The target is deoxyuridine 5'-triphosphate nucleotidohydrolase.

Target sequence: MSGNVLKVQLRSEHGIAPTKGSVYAAGYDIYASADYVIPAMGQGMVPTDISFTVPEGTYGRIAPRSGLAVKHGIQTGAGVVDRDYTGEVKIILFNHSQKDFEIKRGDRVAQLILEKIVDDAEVVVVESLEDSQRGAGGFGSTGK

Starting binder sequence: PEYYRFFPGLTPADKAELDALVETGDRLDEFDRKYRGDPEKQALYGEAYAEFERDFLAFEARVR

In silico complex, binder last:
Amino acid sequence: MSGNVLKVQLRSEHGIAPTKGSVYAAGYDIYASADYVIPAMGQGMVPTDISFTVPEGTYGRIAPRSGLAVKHGIQTGAGVVDRDYTGEVKIILFNHSQKDFEIKRGDRVAQLILEKIVDDAEVVVVESLEDSQRGAGGFGSTGK
Amino acid sequence: PEYYRFFPGLTPADKAELDALVETGDRLDEFDRKYRGDPEKQALYGEAYAEFERDFLAFEARVR
Repeated sequence: MSGNVLKVQLRSEHGIAPTKGSVYAAGYDIYASADYVIPAMGQGMVPTDISFTVPEGTYGRIAPRSGLAVKHGIQTGAGVVDRDYTGEVKIILFNHSQKDFEIKRGDRVAQLILEKIVDDAEVVVVESLEDSQRGAGGFGSTGK
Repeated sequence: PEYYRFFPGLTPADKAELDALVETGDRLDEFDRKYRGDPEKQALYGEAYAEFERDFLAFEARVR
């Protein structure tokens, strides 16, 4: 596994590899592999017919597309894709509109953001946290 | 329009700004559909969409 490579498996002829819409875009567009309808005020699990492996030191976050959010009240759910996940990626969408949301095969339905993380921190239980007190910060609370 | 419901309490000026953002998004959707499969046009779409997204996120941060 090499850094900054997004490995993608197309699981059918309808799978479309994620694409970056512009040089500085934060995310990669994720495409629906089939027609699908998200009921008004409901939710659905949109197929993509892809799997991917995110770069080492990152996880994948499935985030909403701004156009769908602002116009149609579409939000994503359960959007963490761990580095070792190799199953099919399905996009959970919630529809906060009072109208059914119609998806056509090939539509962009979400974006994938690759986020750098520290995934190997040791968890150490301590009696108290030093200098972390809120509301008492500043004069006298931390000895400064 | 129904999208006002997603941003309750907007001032008239904010509503006008939201209307403009929605119109831009609609025009981008039409452009994308018309030129699907055209790499040069899709590159133009991608740049315009990035600008729209920046504008929307700035709007959302200000009104929420």

Every structure here is computed, and every statement about binding comes from a prediction rather than a measurement.

## Round 1: T11N

The binder's Thr11 sits in a loop, without lasting target contact. What does T11N do?

Prediction: The effect is positive, and the mutation is kept. Asn11 makes no lasting contact either, so the contacts do not explain the gain.

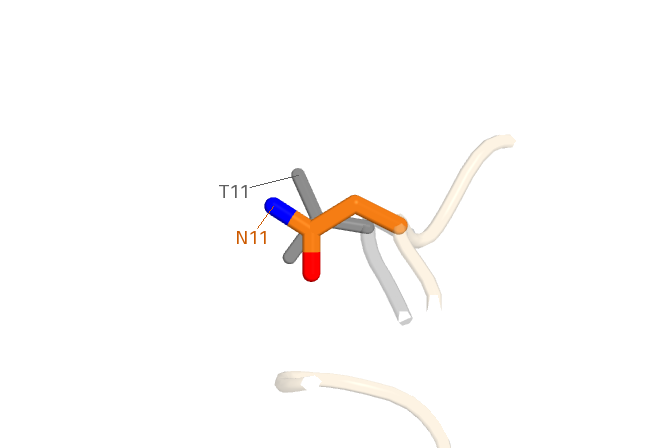
T11N, with no target residue near enough to draw; close-ups show old side chains in gray, new ones in orange and target residues in blue. Here and below, any dashes link polar atoms that lie close in one sampled model; the text follows the consensus of the predictions, so the two can differ.

## Round 2: Y3M

Tyr3, in the binder's first helix, grazes the target's Val70 and Lys71. How does Y3M fare?

Prediction: A large loss. The variant has no reliable modelled pose. The aromatic ring may support the binder's own structure in a way flexible methionine cannot.

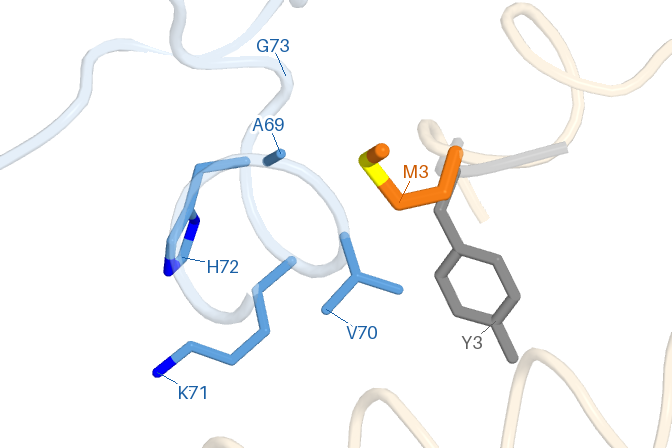
Y3M near target residues Val70, Lys71 and His72.

## Round 3: V22I

In the binder's second helix, Val22 rests against the target's Lys71. What happens when V22I adds a carbon?

Prediction: The mutation is strongly deleterious. No dependable pose emerges, perhaps because there is little spare room against the target's helix.

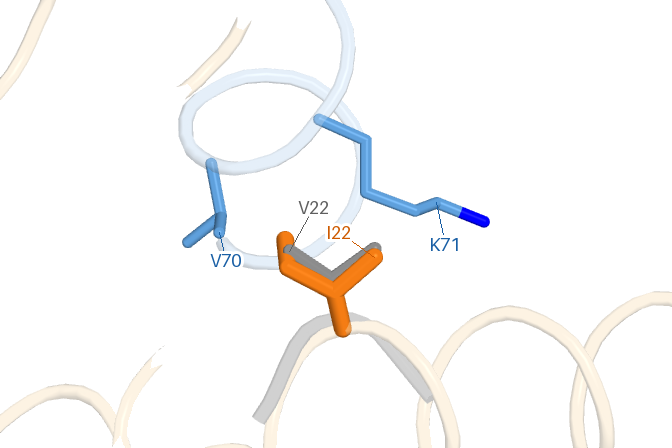
V22I beside the target's Val70 and Lys71.

## Round 4: E2N/R36I/E53N

The binder's Glu2 lies against target Ser97 and Gln98 and hydrogen-bonds to both. Its loop residue Arg36 bonds to the backbone of target Gly106, near the like-charged Arg108, and its third-helix Glu53 touches and bonds to target Ser66. What follows from E2N/R36I/E53N?

Prediction: The modelled interaction gets much weaker. The binder cannot be placed reliably. Disrupted hydrogen bonds may be responsible, but no single mutation can be blamed.

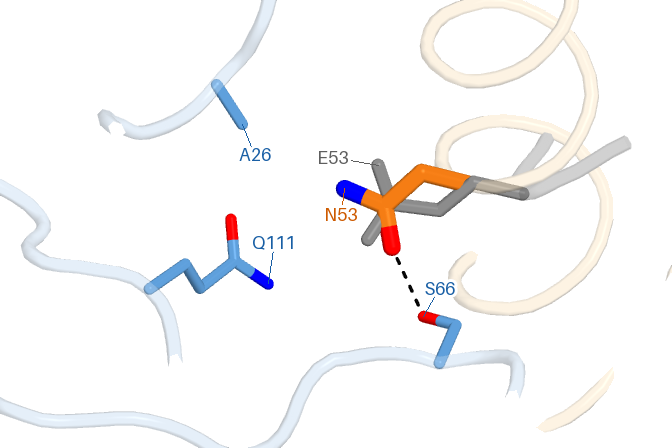
E53N with the target's Ala26, Ser66 and Gln111.

## Round 5: F6Y

Phe6, in the binder's first helix, nestles against target His72, Gly73, His96 and Ser97. What does the added hydroxyl of F6Y do?

Prediction: The effect is negative. Tyr6 loses His96, while the binder's Glu2 loses its bond to target Ser97 and its Arg5 leaves target Gln98. The hydroxyl probably shifts this end of the helix.

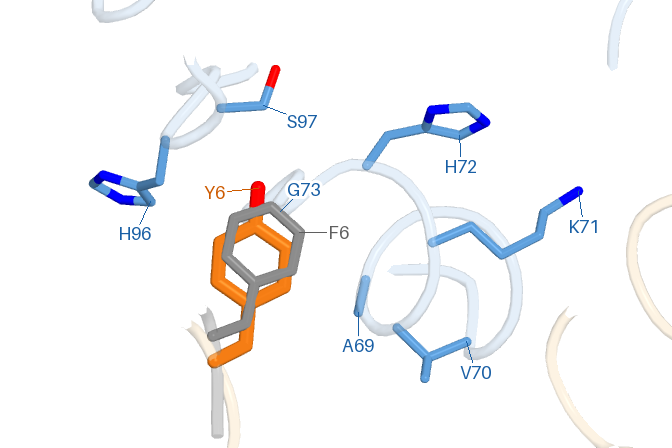
F6Y among the target's His72, Gly73, His96 and Ser97.

## Round 6: E2L/Y3R/R36N

The binder's Glu2 bonds to target Ser97 and Gln98, its Tyr3 skims target Val70 and Lys71, and its Arg36 bonds to the target's Gly106 backbone. How does E2L/Y3R/R36N compare with the best design so far?

Prediction: It is computed to be highly unfavorable. There is no trustworthy pose to inspect. Losing Tyr3 again is one plausible cause, and leucine's inability to make side-chain hydrogen bonds is another.

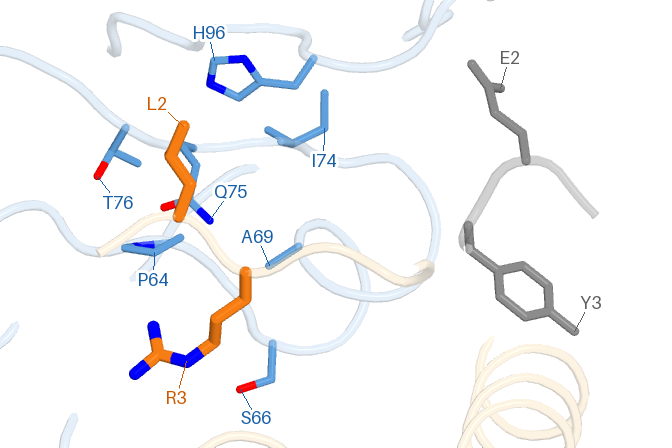
E2L/Y3R laid onto the earlier design's pose, with target residues including Ala69, Gln75 and His96.

## Round 7: E53Y

The binder's Glu53 presses against target Ser66 and hydrogen-bonds to it. What comes of E53Y?

Prediction: A large loss results. The pose becomes uncertain, suggesting that a bulky ring fits poorly at this polar site.

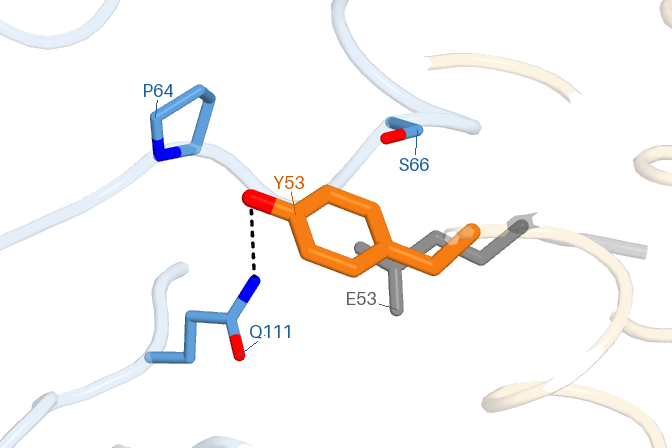
E53Y near the target's Pro64, Ser66 and Gln111.

## Round 8: G25N

Gly25, in the binder's second helix, only brushes target Lys71. What changes with G25N?

Prediction: The modelled interaction gets stronger, and the mutation joins the best design so far. Asn25 reaches target Gly67, although the binder's Asp29 loses its salt bridge to target Lys71 and its Glu2 no longer leans on target Gln98. A side chain here probably fills a gap, and replacing glycine may also steady the helix.

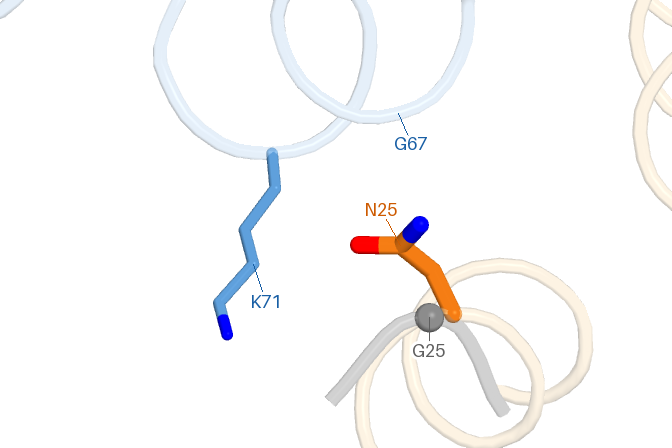
G25N with the target's Gly67 and Lys71.

## Round 9: E2D

The binder's Glu2 lies against target Ser97 and hydrogen-bonds to it and to the Gln98 backbone. What is the effect of shortening it with E2D?

Prediction: The mutation is deleterious. Asp2 keeps both bonds but loses the close fit against Ser97. The binder's Tyr3 gains contact with target Lys71, while its Phe7 leaves target Val70. The shorter reach may pull the helix into a poorer position.

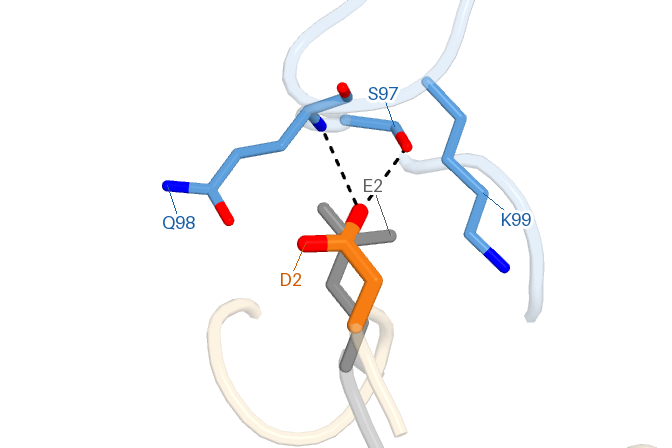
E2D beside the target's Ser97, Gln98 and Lys99.

## Round 10: A43R

Ala43, in the binder's third helix, has only a faint contact with target Gly21. How does A43R do?

Prediction: A gain, and the mutation is carried forward. Arg43 touches Gly21 just as faintly, so the contacts offer no explanation.

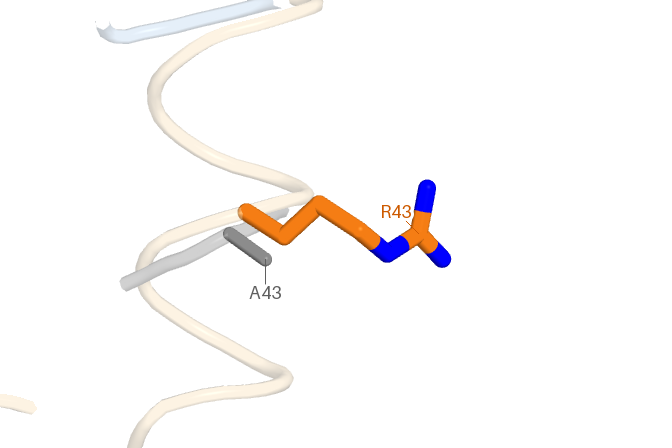
A43R, with no target residue close enough to draw.

## Round 11: R5S/D14E/L18V

The binder's Arg5 bonds to the backbone of target His96 and leans on Gln98. In the binder's second helix, Asp14 has no stable contact and Leu18 grazes target Val70. What does R5S/D14E/L18V bring?

Prediction: The combination is computed to be favorable, and all three are kept. Ser5 and Glu14 make no stable contact, Val18 still grazes Val70, and the binder's Phe56 now also meets target Ala69. The credit cannot be divided, but Arg5's contacts appear dispensable.

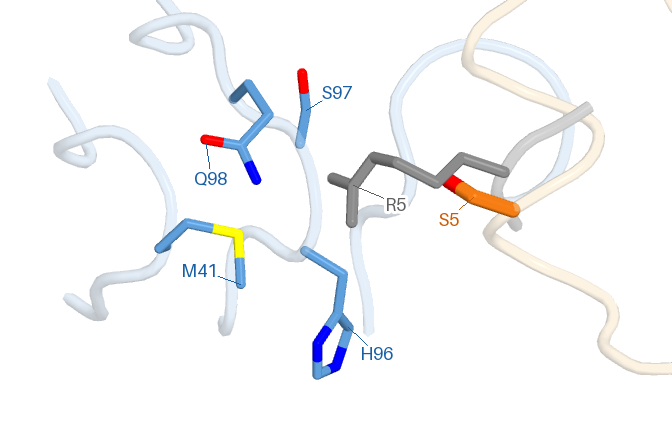
R5S near the target's His96, Ser97 and Gln98.

## Round 12: N11T/N25V/R43A

The binder's Asn11 has no lasting contact, its Asn25 sits against target Gly67, and its Arg43 brushes target Gly21. Where does N11T/N25V/R43A lead?

Prediction: The set is roughly neutral and is not adopted. Val25 touches target Gly67 and Lys71, while contacts at the other two positions are unchanged. Two earlier gains are reversed without clear cost, so they may depend on context or be offset by valine.

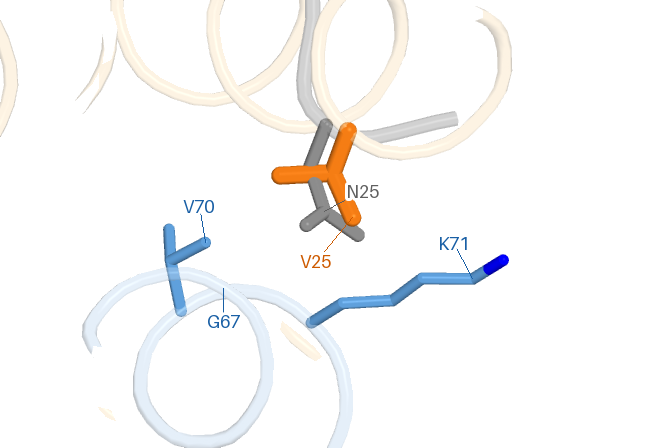
N25V with the target's Gly67, Val70 and Lys71.

## Round 13: E30A

Glu30, in the binder's second helix, has no persistent target contact. Does E30A matter?

Prediction: There is little change, and Glu30 stays. Ala30 makes no persistent contact either. The binder's Phe52 slips off target Val70 at no evident cost.

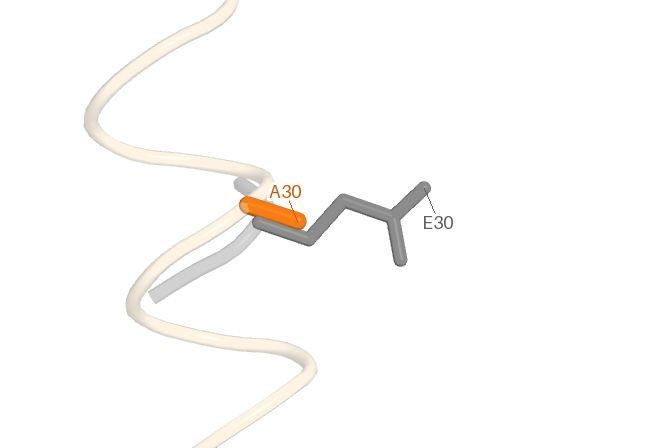
E30A, with no target residue within drawing range.

## Round 14: L21I/Y49F/E53D

The binder's Leu21 skims target Val70. Its third-helix Tyr49 rests on target Arg65 and bonds to the backbone of Ser66 and Gly67, and its Glu53 now bonds to both target Ser66 and Gln111. What does L21I/Y49F/E53D do?

Prediction: The effect is negative. Ile21 sits more firmly on Val70, which the binder's Phe52 leaves. Phe49 keeps Arg65 but lacks the hydroxyl for the backbone bonds, and Asp53 retains only the Ser66 bond. The missing hydrogen bonds are plausible causes, though this round cannot separate them.

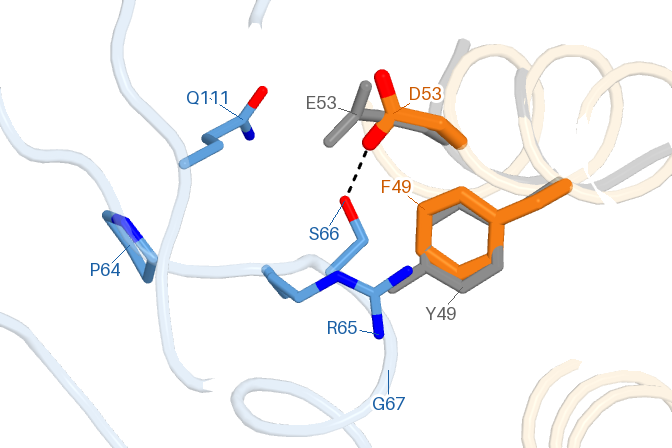
Y49F/E53D with the target's Arg65, Ser66, Gly67 and Gln111.

## Round 15: E51A

Glu51, in the binder's third helix, does not steadily engage the target. What happens with E51A?

Prediction: The modelled interaction stays about the same, and the mutation is not kept. Ala51 is equally uninvolved, suggesting that this charge matters little.

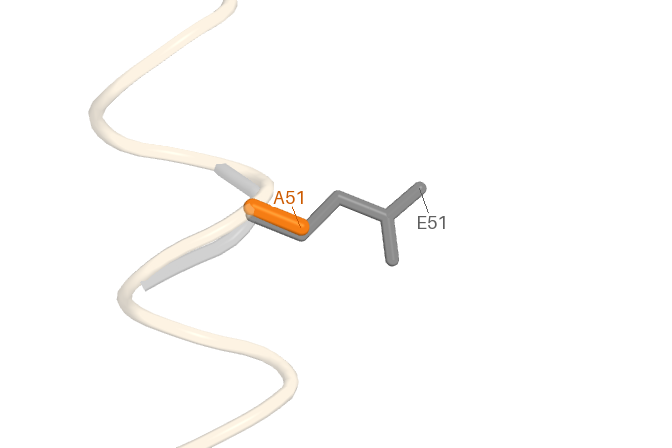
E51A, with no target residue near enough to show.

## Round 16: D26N

Asp26, in the binder's second helix, forms a salt bridge with target Lys71. How does removing its charge with D26N turn out?

Prediction: A loss. Asn26 still hydrogen-bonds to Lys71, the binder's Asn25 joins in, and its Asp29 regains a salt bridge there. These do not compensate, which suggests that the lysine is best met by a charge at position 26.

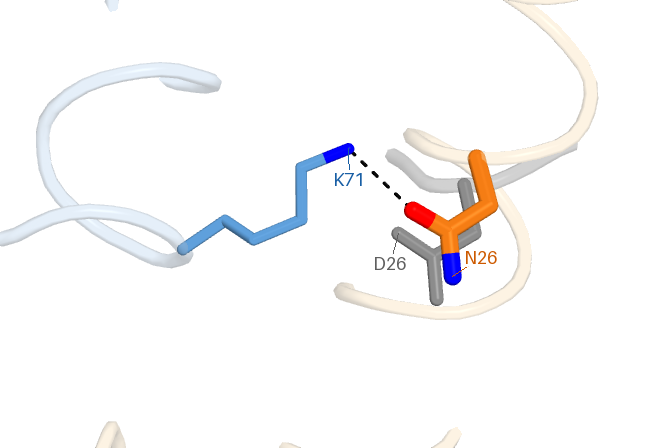
D26N beside the target's Lys71.

## Round 17: E53D

The binder's Glu53 lies against target Ser66 and bonds to it and to Gln111. What does E53D do alone?

Prediction: The mutation is about neutral, and Glu53 remains. Asp53 keeps only the Ser66 bond, and the binder's Phe52 again leaves target Val70. The Gln111 bond therefore seems optional, and the loss in round 14 probably involves Y49F, L21I or an interplay among the mutations.

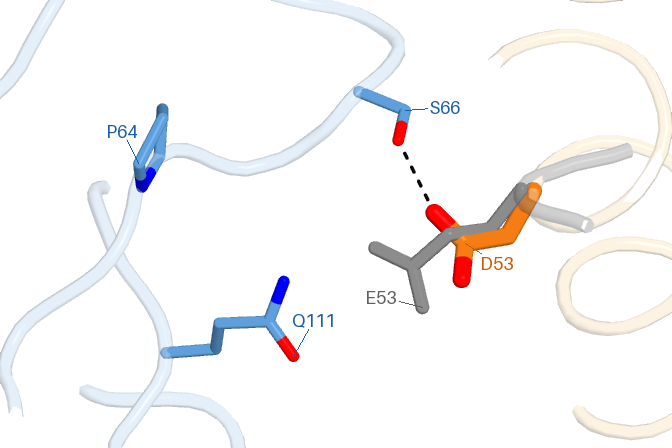
E53D near the target's Pro64, Ser66 and Gln111.

## Round 18: N25V

The binder's Asn25 rests against target Gly67. How does N25V fare by itself?

Prediction: Neither gain nor loss is clear, so Asn25 stays. Val25 touches both Gly67 and Lys71 on the target. Having a modest side chain here seems to count for more than its polarity.

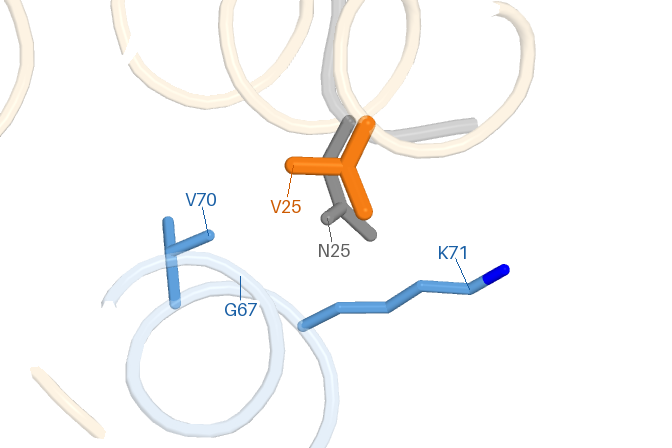
N25V beside the target's Gly67, Val70 and Lys71.

## Round 19: E2R

The binder's Glu2 hydrogen-bonds to target Ser97 and the Gln98 backbone. What follows when E2R reverses its charge?

Prediction: The effect is strongly negative. Arg2 holds no stable contact, and new links from the binder's Asn25 and Asp29 to target Lys71 do not make up for it. Arginine's side chain donates hydrogen bonds where glutamate's accepts them, so it likely mismatches this loop.

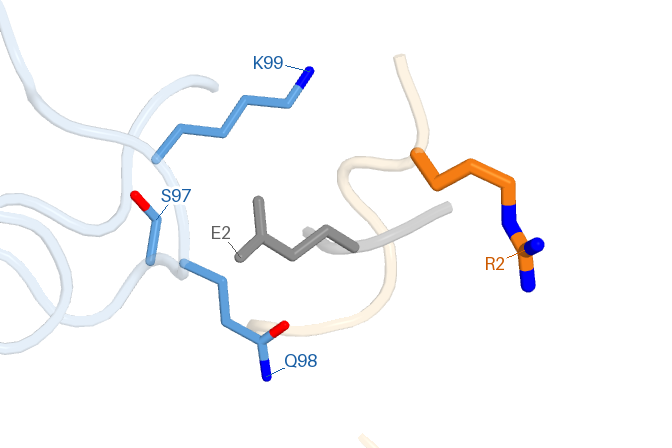
E2R near the target's Ser97, Gln98 and Lys99.

## What the predictions favor

The best design overall comes from round 11. It carries R5S/T11N/D14E/L18V/G25N/A43R and shows a large predicted gain over the start, with a confidently modelled interface.

Final binder sequence: PEYYSFFPGLNPAEKAEVDALVETNDRLDEFDRKYRGDPEKQRLYGEAYAEFERDFLAFEARVR

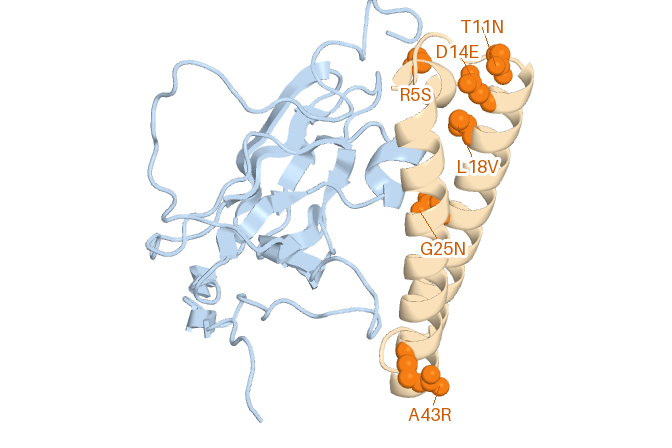
The final complex, with the target in pale blue, the binder in pale orange and side chains that differ from the start as orange spheres.

The predictions favor a binder that surrounds the target's helix from Ser66 to His72 with aromatic and compact side chains. The binder's Phe7, Val22, Phe52 and Phe56 cover target Val70, its Phe6 fits between target His72 and Ser97, and asparagine or valine at position 25 meets target Gly67. Of these, only positions 6, 22 and 25 are tested.

Polar anchors complete the modelled interface. The predictions favor glutamate at binder position 2 for the target's Ser97 loop, aspartate at 26 for target Lys71, and either acid at 53 for target Ser66. The hydroxyl of the binder's Tyr49 probably helps by bonding to the target's backbone. The binder's Asp32 and Gln42 engage target Arg108, and its Tyr45 bonds to target Arg65, but these remain untested.

On the binder, the predictions argue against extra bulk at positions 6, 22 and 53, shortening Glu2 or reversing its charge, neutralizing Asp26, and replacing Tyr3, however slight its contact appears.